# Designing a nanobody against holo-[acyl-carrier-protein] synthase

Our target is holo-[acyl-carrier-protein] synthase from Alphaproteobacteria, the enzyme that attaches a phosphopantetheine arm to acyl carrier protein. The site we are looking at is mostly helical. It offers aromatic and aliphatic side chains, mixed with several arginines, a lysine and a glutamate.

Here is the target: MIIGIGHDICDQRRISRLFDRFGQRFVGRVYTADEQAELASRSNKAAYLAGRFAVKEAVYKALASADQTGMQWQHAQTLSTASGAPALTLSGACLAGLKNVCPTGFSPHLHLSISDEPPYSSAFVVFSALASEQVRQLPPT

And here is the starting nanobody: DVQLVESGGGLVQPGGSLRLSCAASESFIGKYEMAWYRQGPGEQRELVAVILSRGLALYADSVKGRFTISRDNAKNMVYLLMSNLRPEDTAVYYCNRDYEEPWGQGTQVTVSS

Structure prediction before any mutation:
Amino acid sequence: MIIGIGHDICDQRRISRLFDRFGQRFVGRVYTADEQAELASRSNKAAYLAGRFAVKEAVYKALASADQTGMQWQHAQTLSTASGAPALTLSGACLAGLKNVCPTGFSPHLHLSISDEPPYSSAFVVFSALASEQVRQLPPT
Amino acid sequence: DVQLVESGGGLVQPGGSLRLSCAASESFIGKYEMAWYRQGPGEQRELVAVILSRGLALYADSVKGRFTISRDNAKNMVYLLMSNLRPEDTAVYYCNRDYEEPWGQGTQVTVSS
């Protein structure tokens, strides 16, 4: 069953202005160390930053039914897998919020899609819950 | 559509303080990044301060430690508290969501030397 859904559109030009003006003061507060390491290898820094920012905002919206106290952007990390596909990981208050909205006896599953159409990036996040017995019989998603 | 109206500008002595206000016509301030920009004579608009949707405030180096951006979601207001004002802070100040047209009229701040 779906337990959360979030969507966000982020203007790459706005993110580029924040990055150009504030640099580490912006990225150090919003992006994880691993995301910042990934950024260093990207030629289109604005698209990278905007896409991950949209994911962080989409996660926050998808957890609107949770206690959102203490949720930070860095609690929603997106790194590229070996195939290049984005993989979302939650930590801190975001992970705690997801577990709190997930029904007893169920395990949460995270789904993410990112699209770039300059000058915009968009992210779509779905949290689903599967019964723990069903999860043991299915591959992780 | 949402309208943003700036106020609180005026003439002030160097070292003085002002509080600028930005009123929104609808309840949306807390959902978006809000920013203060300024434009001196013959210059491009420049970003002065931004407050992100979840409260992180960032400042241009020229104003860091002197200016504070804040918002009141219940009143649909964004503020810029300016202290220790300098002649180079003289400009028209604008509140804007996305650096997009149309801009409001702005509010004039003049720091007399």

At the outset, the binder's CDR2 lies across target Leu18, Phe22, Phe26 and Trp73 and reaches to Glu57 and Tyr60. CDR1 meets target Arg14, CDR3 meets Arg17, and the framework contacts Arg21, Phe22 and Arg25.

None of these nanobodies has been made or assayed, so every structure and outcome is a prediction. We compare each mutant with the working design, the best one so far, and mutations are carried forward only when the mutant improves on it.

## 1. Y99W

We begin in CDR3 with Y99W, which is predicted to be harmless but brings no gain. Binder Tyr99 rests against target Arg17, and tryptophan does the same. Either ring can offer a flat face to an arginine, and the larger one finds no new partner. The starting nanobody remains the working design.

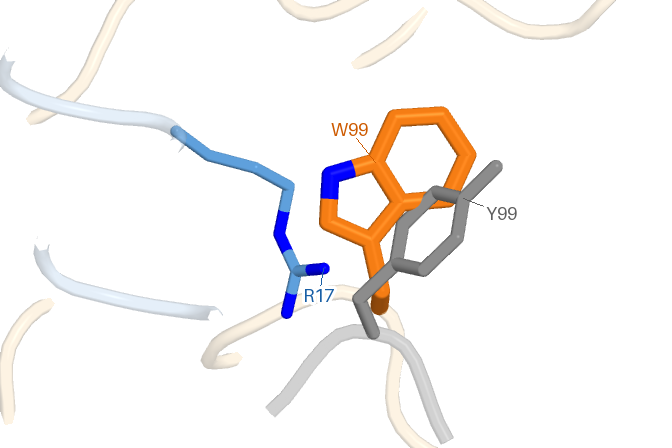
Y99W beside target Arg17, with the old side chain in gray, the new one in orange and the target in blue. Dashes in these pictures mark polar contacts in a single prediction; the discussion ignores those that don't recur across predictions.

## 2. V50W

In CDR2, V50W is predicted to be harmful. Binder Val50 touches target Leu18 and Phe22, and the much larger tryptophan reaches only those same residues. The chemistry stays hydrophobic, so a plausible problem is fitting an indole into a space that valine already fills.

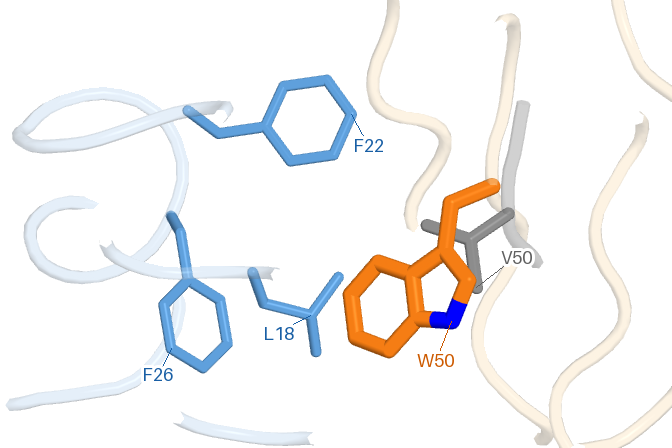
V50W with target Leu18, Phe22 and Phe26.

## 3. S53G

The prediction for S53G, further along CDR2, is a harmless change with no advantage. Binder Ser53 forms a hydrogen bond with target Glu57, while glycine makes no lasting contact. That bond seems to be worth little, perhaps because water can satisfy both partners about as well. We keep the serine.

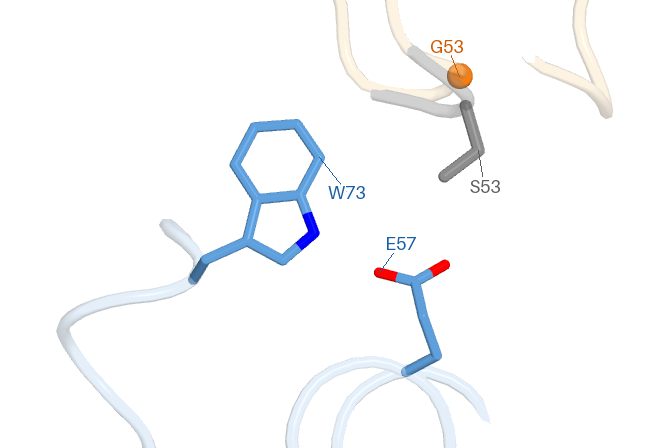
S53G near target Glu57 and Trp73.

## 4. S53R + Y99E

Together, S53R + Y99E are predicted to be helpful, and this mutant becomes the working design. Where serine had a hydrogen bond, binder Arg53 lies along target Glu57 and forms salt bridges with it and Asp8, although it also approaches the positive Arg14 and Lys61. In CDR3, Glu99 only grazes target Arg17, where the tyrosine used to rest. It is tempting to credit the salt bridges, but the mutations arrive together and we cannot separate them.

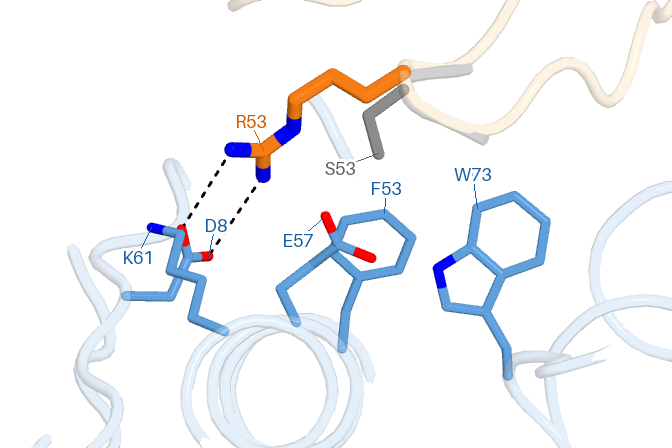
S53R among target Asp8, Phe53, Glu57, Lys61 and Trp73.

## 5. R54L + D98L

Next comes R54L + D98L, predicted to be harmless, with essentially no net change. In CDR2, leucine gives up the salt bridge from binder Arg54 to target Glu57, but stays against Tyr60 and Trp73 and adds Gln72. In CDR3, replacing Asp98 removes a salt bridge to target Arg17 and a close approach to the negative Asp11, while Leu98 keeps Arg14 and reaches Leu18.

Nearby, binder Arg53 trades its positive neighbors for contact with target Tyr60, and binder Glu33 comes close to target Glu57. Gains and losses may simply cancel. Neither mutation is kept.

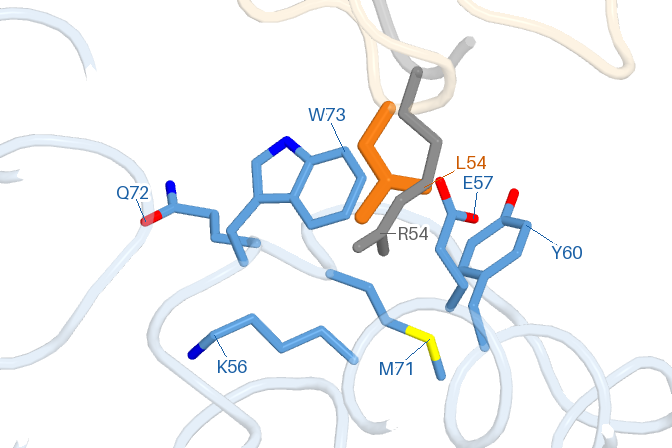
R54L with target Lys56, Glu57, Tyr60, Met71, Gln72 and Trp73.

## 6. R53G + R54Q

R53G + R54Q is predicted to be very harmful. Glycine loses everything binder Arg53 did at target Asp8 and Glu57. Binder Gln54 still lies against target Tyr60 and Trp73 and touches Glu57, but a hydrogen bond replaces the salt bridge there. Losing both positive charges beside this acidic spot may be the cost, though we cannot assign it to either mutation.

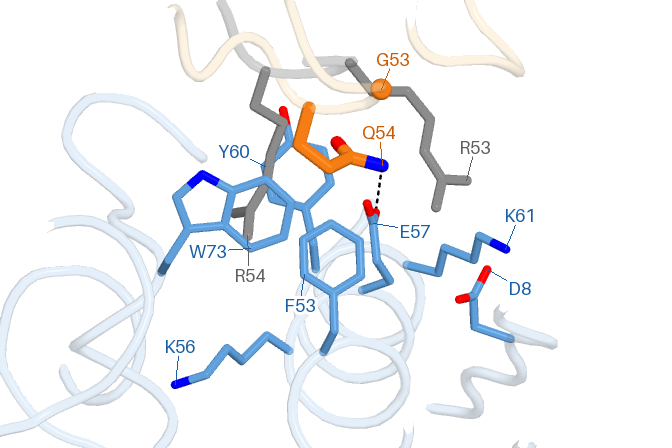
R53G + R54Q with target Asp8, Phe53, Lys56, Glu57, Tyr60, Lys61 and Trp73.

## 7. L58A

L58A, toward the end of CDR2, is predicted to be strongly harmful. Binder Leu58 nestles against target Phe22, Arg25 and Phe26, whereas alanine reaches only Phe22. Aromatic rings and the hydrocarbon stem of an arginine make good surroundings for leucine, and shortening it probably leaves a gap.

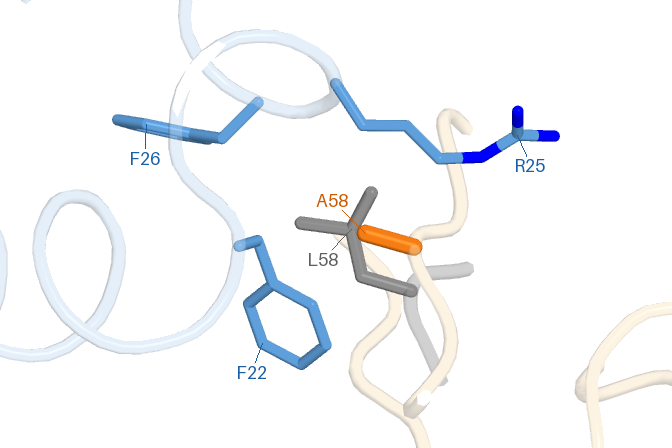
L58A facing target Phe22, Arg25 and Phe26.

## 8. Y59R

One residue along, Y59R is predicted to be harmful. Binder Tyr59 has a backbone hydrogen bond with target Arg25, and the arginine mutant preserves it, so the contacts do not explain the loss. Extra positive charge near an arginine-rich surface is one possibility.

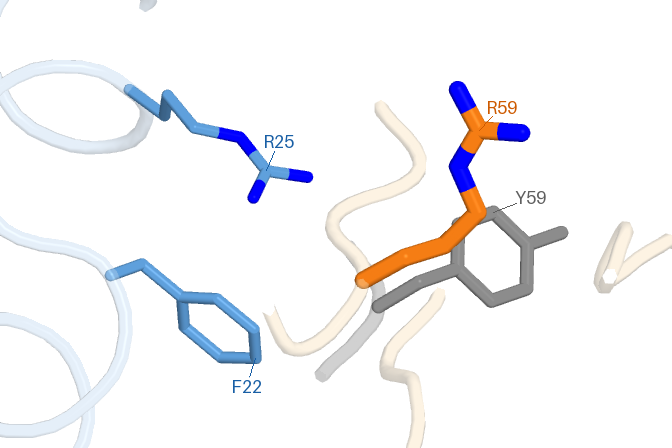
Y59R near target Phe22 and Arg25.

## 9. E33Q

Moving to CDR1, we find that E33Q is predicted to be helpful, and it joins S53R + Y99E in the working design. Binder Glu33 lies against target Arg14 and forms a salt bridge with it. Glutamine stays in contact through a hydrogen bond, and binder Arg53 is no longer close to that positive target residue. Relief of this repulsion may contribute, as may the lower cost of taking a neutral amide out of water.

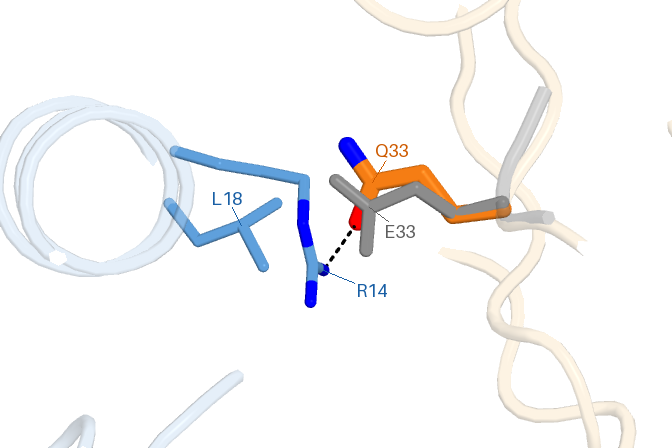
E33Q beside target Arg14 and Leu18.

## 10. R53D

The charge reversal R53D is predicted to be helpful, so the working design now carries E33Q + S53D + Y99E relative to the start. Binder Arg53 forms salt bridges with target Asp8 and Glu57 while sitting near Lys61. Aspartate loses those bridges and puts its own negative charge near Glu57. It does end the repulsion with Lys61, but the contacts do not really account for the gain. The arginine's salt bridges are evidently dispensable here.

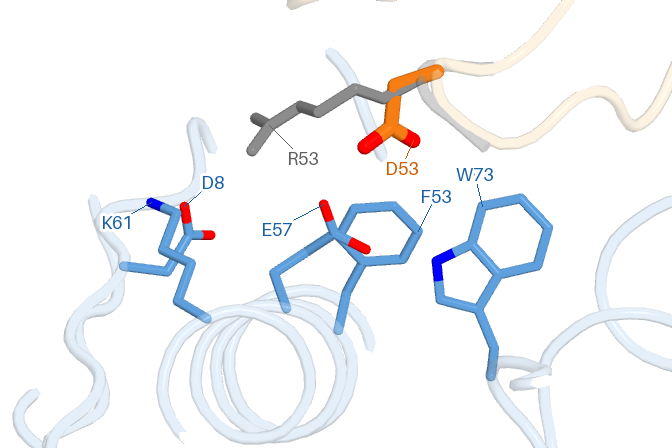
R53D among target Asp8, Phe53, Glu57, Lys61 and Trp73.

## 11. V50I + L58V

For V50I + L58V, the predicted effect is very harmful. Binder Ile50 keeps the contacts with target Leu18 and Phe22, while Val58 holds Phe22 and Arg25 but falls short of Phe26. Binder Leu52 also loses target Leu18, and a new backbone hydrogen bond between binder Ala57 and target Arg29 does not compensate. These modest changes of shape seem to disturb the hydrophobic fit, with the share of each unknown.

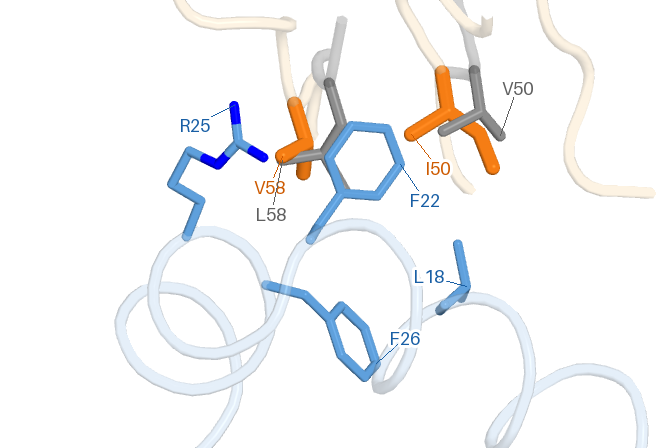
V50I + L58V with target Leu18, Phe22, Arg25 and Phe26.

## 12. G30A

G30A, in CDR1, is predicted to be harmless and leaves us where we are. Neither glycine nor alanine makes a persistent contact with the target. The loop appears to accept a methyl group without profiting from it, so Gly30 stays in the working design.

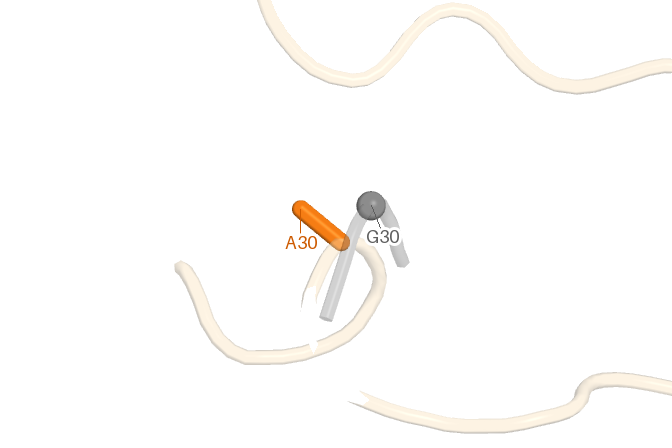
G30A, with no target residue close enough to be drawn.

## 13. L58I

Swapping isomers with L58I is predicted to be harmful. Binder Ile58 touches target Phe22, Arg25 and Phe26, just as leucine does, while binder Leu52 shifts from target Leu18 to Phe53. Since size and hydrophobicity hardly change, shape is the likely cause. Isoleucine branches closer to the backbone and may seat CDR2 differently.

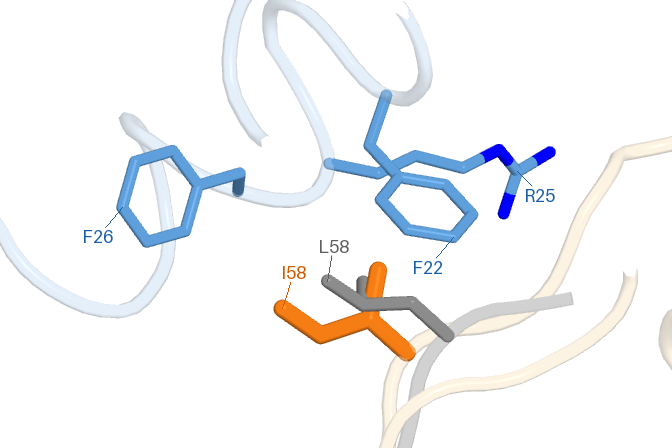
L58I against target Phe22, Arg25 and Phe26.

## 14. Q33E + L58M

The pair Q33E + L58M is predicted to be severely harmful. Binder Glu33 restores the salt bridge to target Arg14 in place of glutamine's hydrogen bond, and Met58 retains target Phe22 and Phe26 but loses Arg25. We have already seen glutamate do worse than glutamine at position 33, so the reversion probably explains some of the loss. The flexible methionine may add to it, but we never see that mutation alone.

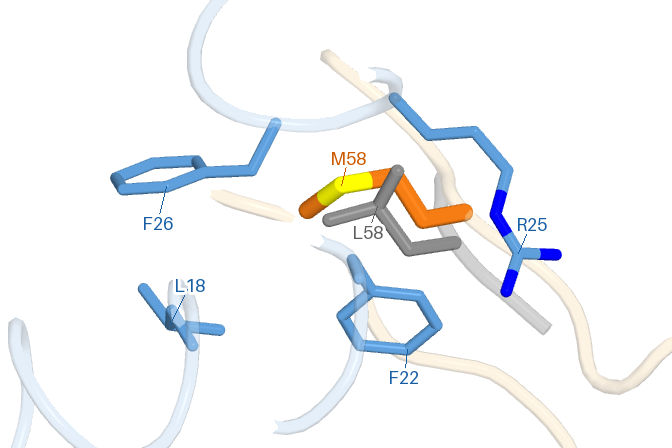
L58M with target Leu18, Phe22, Arg25 and Phe26.

## 15. L58R

L58R is predicted to be highly harmful. The mutant cannot be placed reliably on the target, so we have no new contacts to interpret. From the old ones, we can infer that a positive charge would be poorly accommodated where leucine sits, against target Phe22 and Phe26 and beside Arg25.

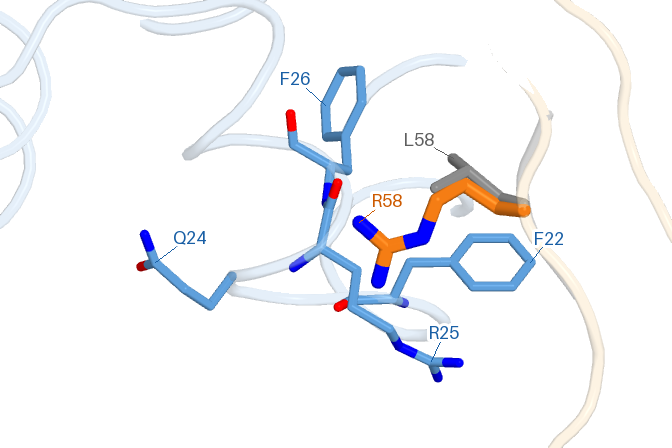
L58R, laid onto the earlier design's pose, with target Phe22, Gln24, Arg25 and Phe26.

## 16. Q33Y

Back in CDR1, Q33Y is predicted to be harmful. Tyrosine stays against target Arg14 and reaches Leu18, but lacks the hydrogen bond that binder Gln33 makes to Arg14. Meanwhile, binder Leu52 exchanges target Leu18 for Phe53. The ring may be sacrificing a useful polar contact to take up space that CDR2 already uses.

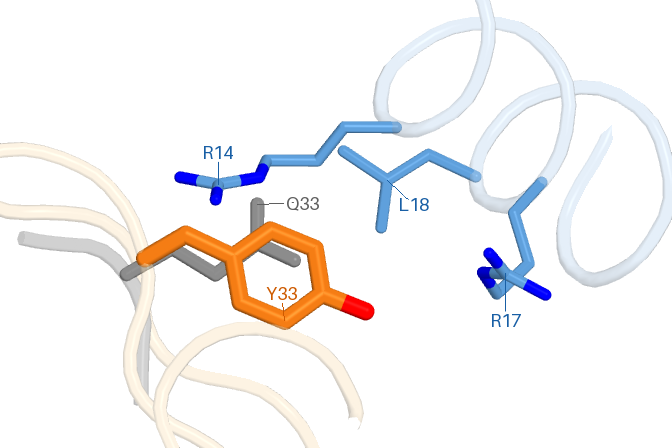
Q33Y beside target Arg14, Arg17 and Leu18.

## 17. L52R + L56V

In CDR2, L52R + L56V is predicted to be very harmful. In the working design, binder Leu52 touches target Leu18, Phe26 and Trp73, and binder Leu56 lies against Arg29 and Trp73. No trustworthy arrangement of the mutant complex emerges. Burying a charge at position 52 is a plausible problem, and so is shortening position 56, but this pair cannot distinguish them.

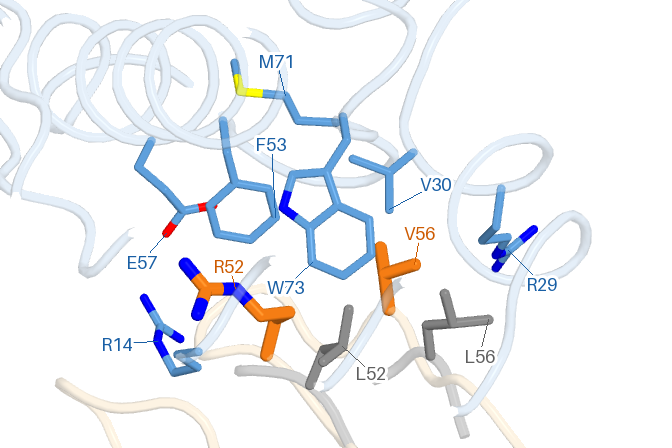
L52R + L56V with target Arg14, Arg29, Val30, Phe53, Glu57, Met71 and Trp73.

## 18. R54S

With R54S, the predicted effect is strongly harmful. Serine keeps contact with target Trp73 but loses the arginine's salt bridge to Glu57 and its contact with Tyr60. The change spreads: binder Leu52 loses target Leu18, and binder Leu58 and Lys64 draw away from target Arg25. Recall that leucine at position 54 is tolerated alongside D98L without the salt bridge, which suggests that serine's small size matters as well as its lack of charge.

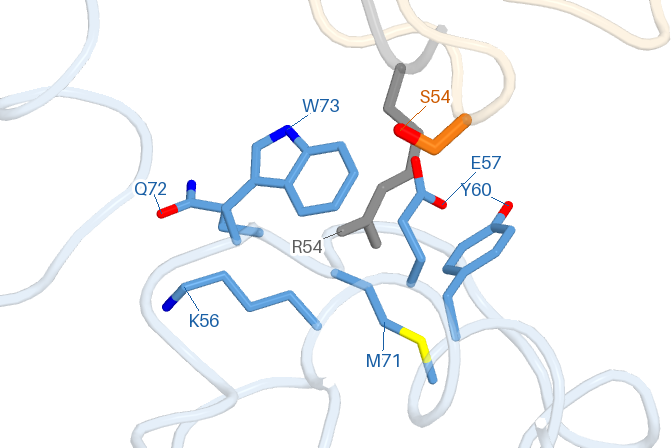
R54S with target Lys56, Glu57, Tyr60, Met71, Gln72 and Trp73.

## The final design and what this target wants

The best design overall is mutant 10, carrying E33Q + S53D + Y99E, and it is predicted to be far better than the starting nanobody. Its interface is modelled with confidence.

Here is its sequence: DVQLVESGGGLVQPGGSLRLSCAASESFIGKYQMAWYRQGPGEQRELVAVILDRGLALYADSVKGRFTISRDNAKNMVYLLMSNLRPEDTAVYYCNRDEEEPWGQGTQVTVSS

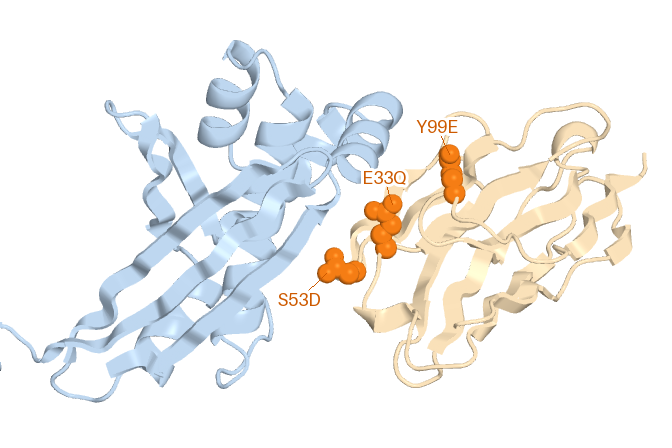
The whole final complex, with the target in pale blue, the binder in pale orange and the side chains that differ from the start as orange spheres.

So what do the predictions favor? Above all, they favor a closely fitted aliphatic surface on CDR2, with binder Val50, Leu52, Leu56 and Leu58 covering target Leu18, Phe22, Phe26 and Trp73. Leucine at 58 is the clearest preference, since every mutant that replaces it does worse. Valine is preferred to tryptophan at 50, while the evidence for Leu52 and Leu56 comes from changing them together.

Beside that surface, they favor a substantial side chain at binder position 54, with arginine best supported because it meets target Tyr60 and Trp73 while pairing with Glu57. At binder position 33, they favor a neutral glutamine hydrogen bonding to target Arg14. Aspartate is preferred to arginine at 53, for reasons the contacts leave unclear. Binder positions 30 and 99 look more permissive, and Glu99 has no demonstrated benefit of its own.

Around the edge, binder Leu47 meets target Arg21 and Phe22, binder Tyr59 and Asp61 engage target Arg25, and binder Asp98 pairs with target Arg17. Of these binder residues, only Tyr59 is changed alone, and it is preferred to arginine.

The predictions argue against putting charge into the hydrophobic patch, shrinking or reshaping binder Leu58, cutting Arg54 down to a small residue, and placing large rings at 33 or 50. They also caution against choosing a residue just for its salt bridges, because at both 33 and 53 the favored side chain does without them.